# Shaping a nanobody against ribosomal protein uS15

The target is small ribosomal subunit protein uS15: MSIDTQSIIENNKRSAHDTGSPEVQVALLTARIELLTKHFKIHKKDHHSRRGLLQMVNRRRSLLDYLNKKDNERYKLLIEKLGLRR

The starting binder is a nanobody: QVQLQESGGGLVQAGGSLRLSCAASGSITSSSVMGWYRQAPGKQREFVAISYRKLIIYAGSVKGRFTISRDNAKNTVYLQMNSLEPEDTAVYYCNVLAGIFWYWGQGTQVTVSA

A model of the two together, with the target as the first chain:
């Protein structure tokens, strides 16, 4: 089974587009990344969905880098609250 | 499939308080993102608050006045709204990110009179 994760992610993000906050976006990406990581552990042949997962991981990294640069204290709190390393 | 049932809206005078509730059913886990958004007449839907794991985030306009909480055993999220102002008048929507899909409630009207 192949999931078109990029299309689903873009639709969901646009539905919540008024958030604006890097923290909210990172939280949403983290929830989605965890689900898709479990999916790929079970369905190793779903190559099309992996591109969407990589895009989400990259976007989260970009948002975290931005937040760290702009406001290190908010960054530290977010990492701690979400259980993310670094 | 997730179903959301909101309650607690109504008419209140400025300075008053209301508590909104949203019960979620269906495929919800304790790690789902649960939150509140609102839409005032003529405006776009805007973020109010979310709860995800240990993370709680508020919009700046409501920070210090609103409190989000959740009861994971009941799959319910709450919004305690204190010190309400006429600018808080809006339809308040519960939402849940379960997996990769957003689910929205039907909304509950909150009207704050001067």
């Amino acid at each position: 089974m192949s999931i078109d994760t990029q299309s689903i992610i873009e639709n969901n993000k646009r539905s919540a587009h008024d958030t604006g906050s890097p923290e909210v976006q990172v939280a949403l990406l983290t929830a989605r990344i965890e689900l898709l990581t479990k999916h790929f552990k079970i369905h190793k042949k779903d190559h099309h969905s992996r591109r969407g997962l990589l895009q989400m991981v990259n976007r989260r990294r970009s948002l975290l880098d931005y937040l760290n640069k702009k406001d290190n204290e908010r960054y530290k709190l977010l990492i701690e609250k979400l259980g993310l390393r670094r | 499939q997730v179903q959301l049932q909101e309650s607690g809206g109504g008419l209140v005078q400025a300075g008053g308080s209301l508590r909104l509730s949203c019960a979620a059913s269906g495929s919800i886990t304790s790690s789902s993102v649960m939150g509140w958004y609102r839409q005032a007449p003529g405006k776009q839907r805007e973020f109010v608050a979310i709860s995800y794991r240990k993370l709680i985030i508020y919009a700046g306009s409501v920070k210090g006045r609103f409190t989000i909480s959740r009861d994971n055993a009941k799959n319910t999220v709450y919004l305690q709204m204190n010190s309400l102002e006429p600018e808080d008048t809006a339809v308040y929507y519960c939402n849940v990110l379960a997996g990769i899909f957003w689910y929205w409630g039907q909304g509950t009207q909150v009207t704050v009179s001067a």

The site is mostly helical, with target Val24, Ala27, Leu28, Ala31 and Leu82 forming a nonpolar surface beside charged Glu23, Arg32 and Glu34. Nanobody numbering is sequential, and each mutant is built on the best design so far, called the parent. All structures and outcomes here are computed predictions, unverified by experiment.

## 1. R53P/I100L

Binder Arg53 forms a salt bridge with target Glu34 and a hydrogen bond to the target's Leu82 backbone, while Ile100 touches target Ile3 and Ile8. Is R53P/I100L predicted to bind more poorly than the parent?

Result: Yes, more poorly. No reliable bound arrangement emerges. Proline can make neither of arginine's polar interactions, which may explain the loss.

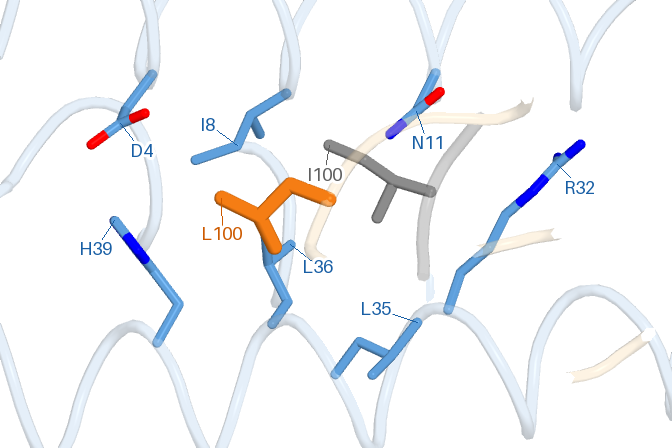
I100L near target Ile8, Leu35 and Leu36, with the old side chain gray, the new one orange and target residues blue. The close-ups each come from a single predicted structure, whose polar contacts are dashed; the discussion ignores those that don't recur across predictions.

## 2. I50M/R53S/L97Y/W102D

Binder Ile50 meets target Val24, Arg53 pairs with target Glu34, and Leu97 and Trp102 share target Leu28. With I50M/R53S/L97Y/W102D, would the modelled complex be more or less stable?

Result: Less stable, with the binder's placement uncertain. Losing the salt bridge and putting aspartate beside a nonpolar surface are both plausible costs.

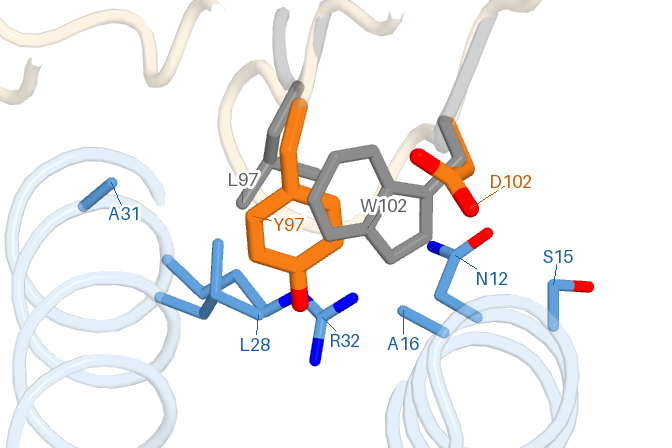
W102D and L97Y, laid onto the parent's pose, near target Ser15, Leu28 and Arg32.

## 3. A98M/G99E

In the binder's CDR3 loop, Ala98 has no steady contact and Gly99 grazes target Arg32 and Leu35. Does A98M/G99E tighten or loosen the modelled complex?

Result: It tightens the complex and becomes the parent. Met98 makes no lasting contact, and Glu99 only brushes target Leu35. Binder Leu97 trades target Leu28 for Ala31 and Leu35, while binder Ile100 trades target Ile8 for Leu36, so the benefit may come from reshaping the loop.

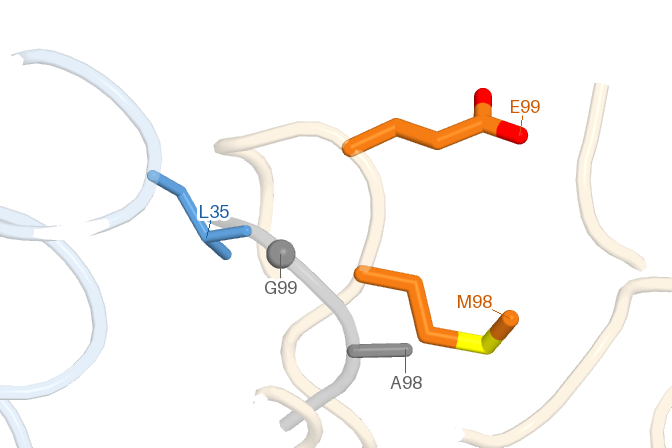
G99E and A98M near target Leu35.

## 4. S31E/R53Y/K54W/F101W

Binder Ser31 grazes target Ala31, Leu35 and Lys38. Binder Arg53, Lys54 and Phe101 meet target Glu34, Lys81 and Asn11, respectively. Following S31E/R53Y/K54W/F101W, how does predicted binding compare with the parent's?

Result: It is far worse, and the new contacts cannot be assigned. Bulky rings replace two positive charges in CDR2, probably sacrificing the attraction to target Glu34.

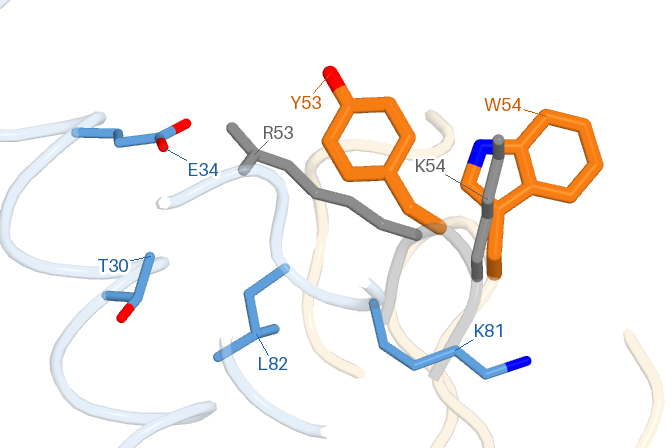
R53Y and K54W, laid onto the parent's pose, near target Glu34, Lys81 and Leu82.

## 5. Y52F/R53K

Binder Tyr52 lies against target Ala27, Thr30, Ala31 and Leu82, and binder Arg53 pairs with target Glu34. Is Y52F/R53K expected to be a poorer binder?

Result: No, about equivalent, so the parent stays. Phe52 keeps the same packing. Lys53 keeps the salt bridge and rests against target Leu82 instead of bonding to its backbone. The ring and the positive charge appear to be what matters.

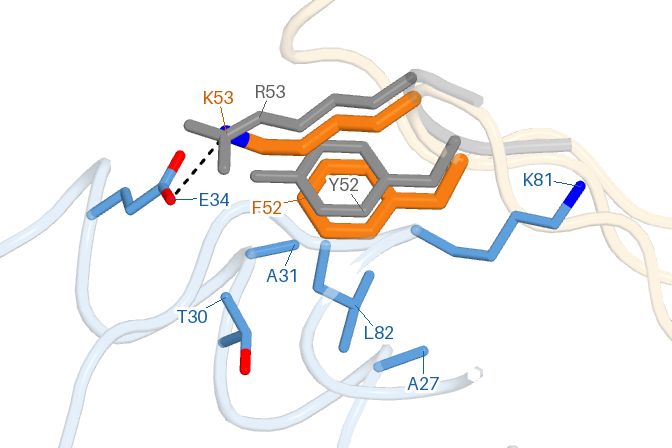
Y52F and R53K near target Ala27, Glu34 and Leu82.

## 6. S31N/M34V/R53K/I57A

Binder Ser31 skims the target, and binder Met34 has no steady contact. Arg53 pairs with target Glu34, while Ile57 touches target Glu23 and Val24. Would S31N/M34V/R53K/I57A make the computed complex more or less stable?

Result: More stable, and all four changes carry forward. Asn31 and Val34 make no lasting contact, Ala57 grazes target Val24, and Lys53 keeps the salt bridge. Binder Lys54 gains a backbone-to-backbone hydrogen bond with target Lys81, and Trp102 bonds to target Asn12. The binder may settle differently, though no single change can take the credit.

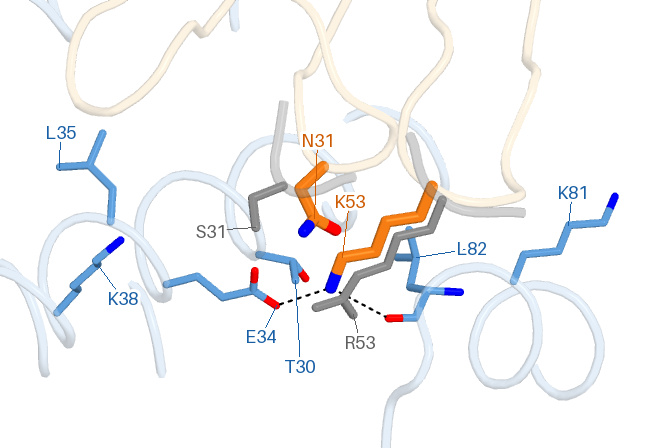
R53K and S31N near target Glu34, Lys38 and Leu82.

## 7. I50F/L55Y/I100W/F101T

Binder Ile50 touches target Val24 and Leu28, and Leu55 sits against target Leu78, Lys81 and Leu82. Binder Ile100 and Phe101 share target Ile3. In the model, does I50F/L55Y/I100W/F101T tighten or loosen the complex?

Result: It loosens it. Phe50 and Trp100 reach more of the target, but Tyr55 trades target Leu82 for Glu23 and Thr101 loses touch. Binder Phe47 leaves target Val24, and Trp102 leaves target Asn12. Together, the larger rings may displace useful contacts.

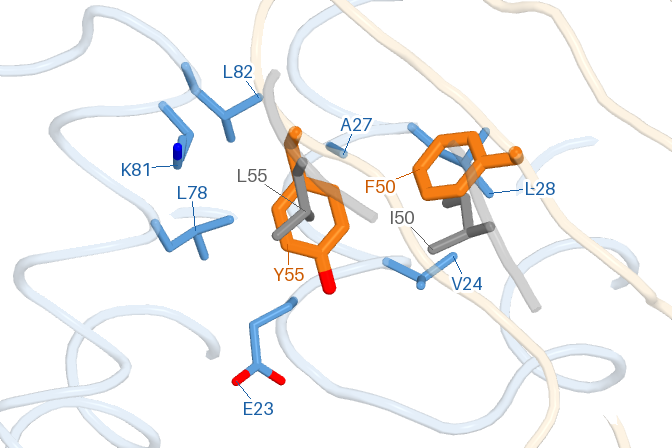
L55Y and I50F near target Glu23, Val24 and Leu82.

## 8. I50T/Y52L/K54R/F101G

Binder Ile50 and Tyr52 cover the target helix from Val24 to Glu34. Lys54 bonds to target Lys81, and Phe101 touches target Ile3, Ser7 and Asn11. How does I50T/Y52L/K54R/F101G compare with the parent in predicted binding?

Result: It binds far worse, with no dependable placement. A smaller, polar Thr50 and the missing ring at binder position 52 may leave the helix poorly covered.

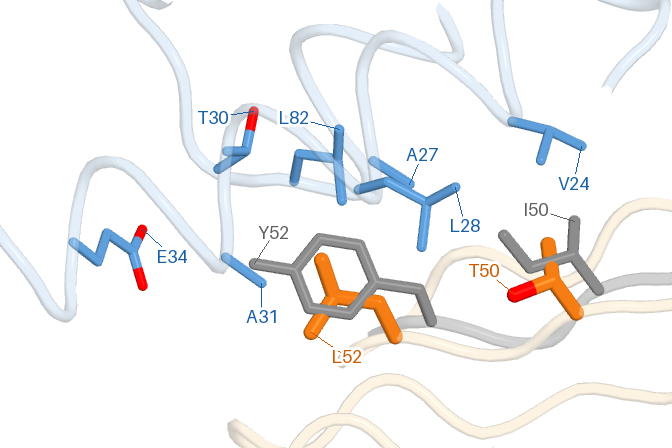
Y52L and I50T near target Val24, Ala27 and Ala31.

## 9. K53L/L55Y/E99Y/F101L

Binder Lys53 pairs with target Glu34, and Leu55 touches target Leu78 and Leu82. Glu99 grazes target Leu35, and Phe101 lies near the target's N-terminus. Is K53L/L55Y/E99Y/F101L predicted to be a poorer binder?

Result: Yes, far poorer, and its position on the target is unresolved. Leucine cannot form the salt bridge, one likely cost among these changes.

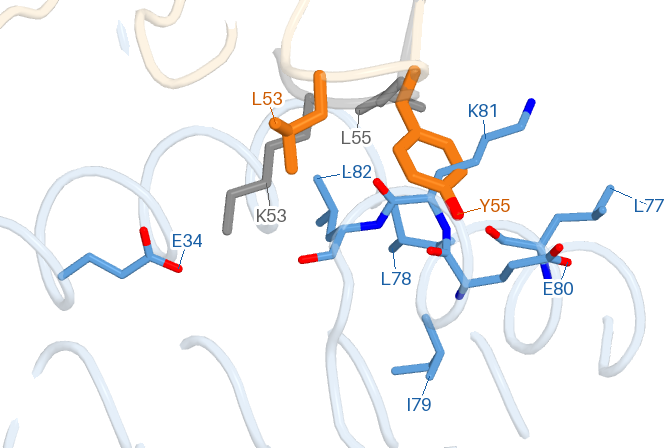
L55Y and K53L, laid onto the parent's pose, near target Glu34, Leu78 and Leu82.

## 10. I50T/L55I/I100N/F101Y

Binder Ile50, Leu55, Ile100 and Phe101 have partners that include target Val24, Leu78, Leu35 and Ile3, respectively. With I50T/L55I/I100N/F101Y, would the modelled complex be more or less stable?

Result: Much less stable, with no trustworthy contacts to inspect. Polar threonine and asparagine probably suit these greasy surfaces less well than isoleucine does.

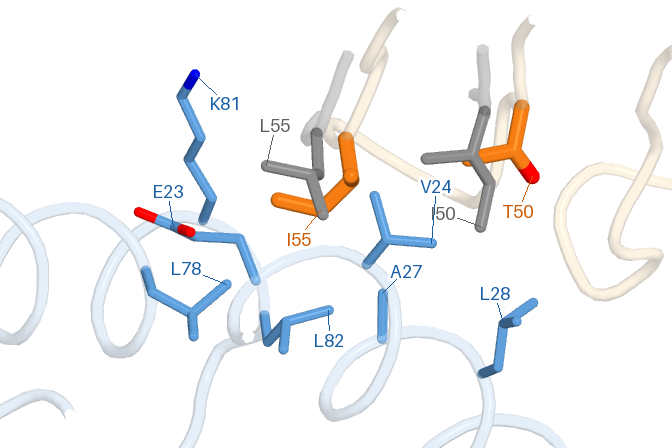
L55I and I50T near target Val24, Leu28 and Leu78.

## 11. I50F/Y52L/F101N/W102M

Binder Ile50 touches target Val24, Tyr52 covers target Ala27 and Ala31, and Phe101 meets target Asn11. Trp102 spans target Asn12, Ser15 and Leu28. Does I50F/Y52L/F101N/W102M tighten or loosen the computed complex?

Result: It loosens it greatly, leaving the bound geometry unclear. Removing the broad rings of Tyr52 and Trp102 may cost packing in both CDR2 and CDR3.

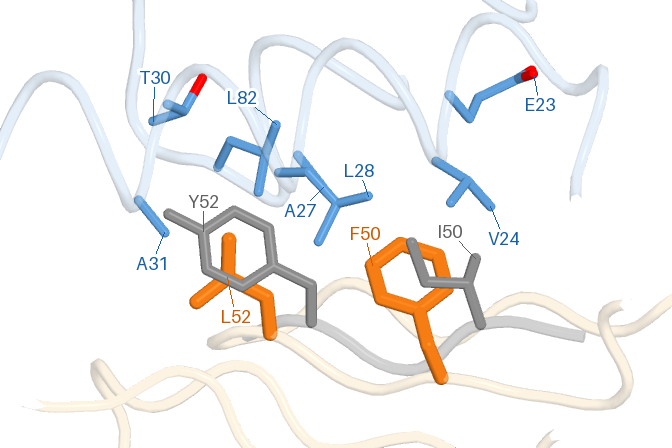
Y52L and I50F near target Val24, Ala27 and Leu28.

## 12. L55F/I100L

Binder Leu55 rests on target Leu78, Lys81 and Leu82, and Ile100 on target Ile3 and Leu35. Following L55F/I100L, how does predicted binding compare with the parent's?

Result: It is better, and this mutant becomes the parent. Phe55 keeps target Leu78 and Leu82 and adds Glu23, Val24 and Ala27, bridging two helices. Leu100 adds target Ile8, Leu36 and His39, and binder Trp104 bonds to target Ser15. Fuller nonpolar packing probably helps, although the two changes are not tested separately.

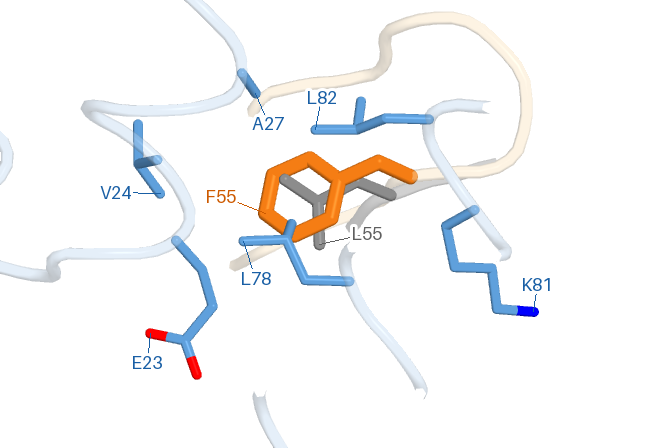
L55F near target Val24, Ala27, Leu78 and Leu82.

## 13. K53T/K54L/F55I/L97I

Binder Lys53 and Lys54 engage target Glu34 and Lys81, Phe55 bridges the helices, and Leu97 touches target Leu35. Is K53T/K54L/F55I/L97I expected to bind more poorly?

Result: Yes, much more poorly, and the model cannot place it reliably. Losing both the salt bridge and the bridging ring is a likely explanation.

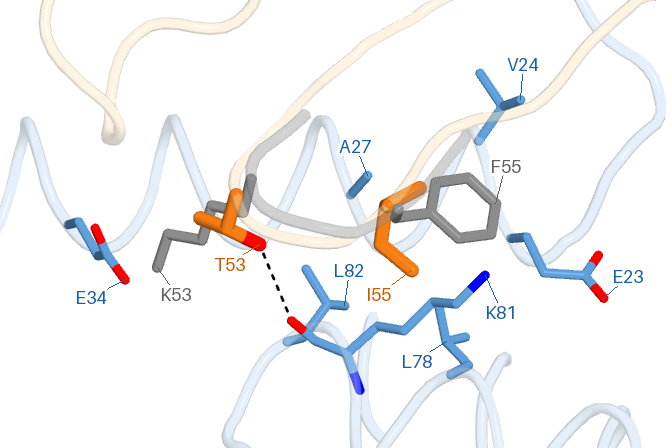
F55I and K53T near target Val24, Glu34 and Leu82.

## 14. S32T/V33L/Y52F/F101G

Binder Ser32 has no steady contact, and binder Val33 grazes target Leu28 and Ala31. Tyr52 hydrogen-bonds to target Glu34, and Phe101 touches target Ser7, Ile8 and Asn11. Would S32T/V33L/Y52F/F101G make the modelled complex more or less stable?

Result: More stable, so these changes are kept. Binder Leu33 now sits firmly against target Leu28 and Ala31, and Phe52 keeps the ring's packing without the hydrogen bond. Thr32 and Gly101 make no lasting contact. The longer leucine may fill a gap, and the ring at binder position 101 appears dispensable here.

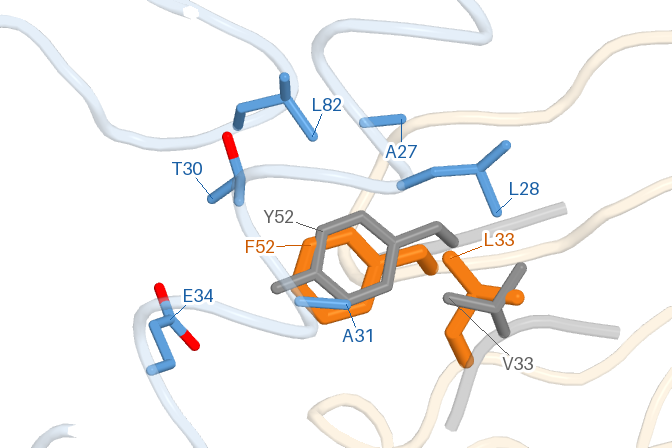
Y52F and V33L near target Leu28, Ala31 and Glu34.

## 15. L97I/M98Y

Binder Leu97 lies against target Ala31, Arg32 and Leu35, while Met98 brushes target Leu35. In the model, does L97I/M98Y tighten or loosen the complex?

Result: It loosens it. Ile97 retains only target Arg32, and Tyr98 adds no contact. Isoleucine branches closer to the backbone than leucine and may fit this helix less well.

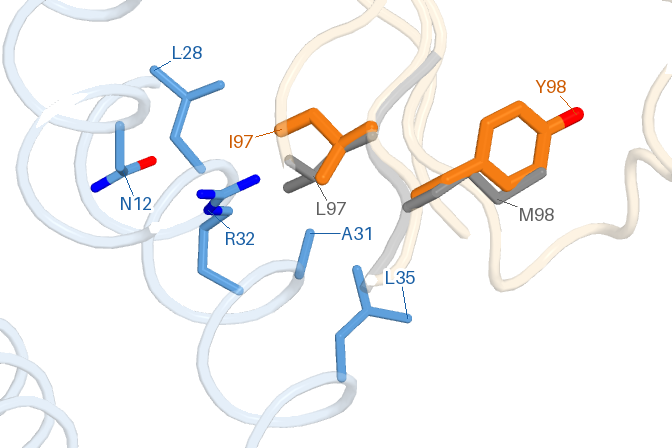
L97I and M98Y near target Ala31, Arg32 and Leu35.

## 16. F55N/M98L/E99H/L100H

Binder Phe55 bridges the helices, and Met98 grazes target Leu35. Glu99 hydrogen-bonds to target His39 and, like Leu100, touches target Ile3. How does F55N/M98L/E99H/L100H compare with the parent in predicted binding?

Result: It binds far worse. Asn55 retains only target Leu82, Leu98 and His99 make glancing contacts, and His100 trades target Ile3 for a backbone hydrogen bond with target Asn11. Lost nonpolar packing probably outweighs that new bond.

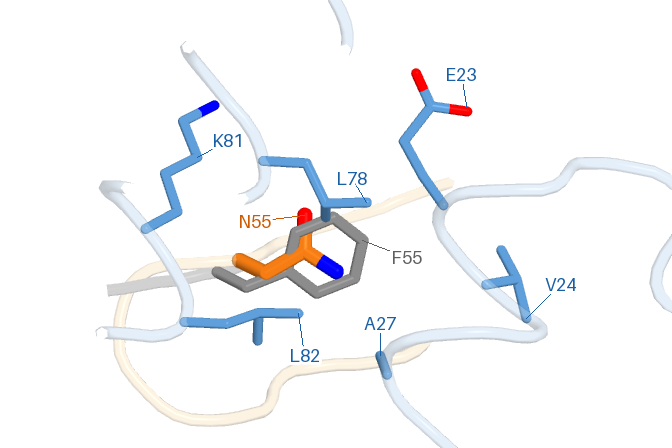
F55N near target Val24, Leu78 and Leu82.

## What does this target want from a binder?

Mutant 14 is the best design, predicted to bind far better than the starting nanobody: QVQLQESGGGLVQAGGSLRLSCAASGSITSNTLVGWYRQAPGKQREFVAISFKKFIAYAGSVKGRFTISRDNAKNTVYLQMNSLEPEDTAVYYCNVLMELGWYWGQGTQVTVSA

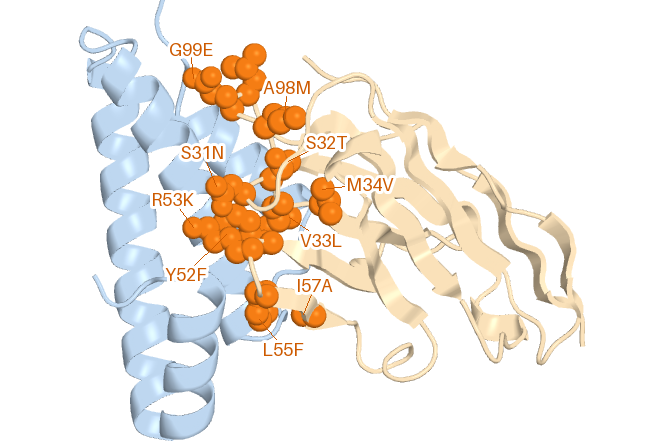
The final complex, with the target pale blue, the binder pale orange and side chains that differ from the start as orange spheres.

The predictions favor nonpolar coverage of the target's helices, with a positive charge alongside. In CDR2, that means an aromatic ring at position 52 over target Ala27 and Ala31, lysine or arginine at 53 facing target Glu34, and phenylalanine at 55 between target Val24 and Leu82. The backbone of binder Lys54 adds a bond to target Lys81.

Around this core, the favored binder has aliphatic side chains at 33, 50, 97 and 100, Glu99 reaching target His39, and Trp102 against target Ser15 and Leu28. Binder position 101 can do without a side chain.

The predictions disfavor mutants that remove the charge at 53, drop the rings at 52 or 102, put polar residues at 50, 55 or 100, or use isoleucine at 55 or 97. Every mutant combines several changes, so these preferences for individual positions remain inferences.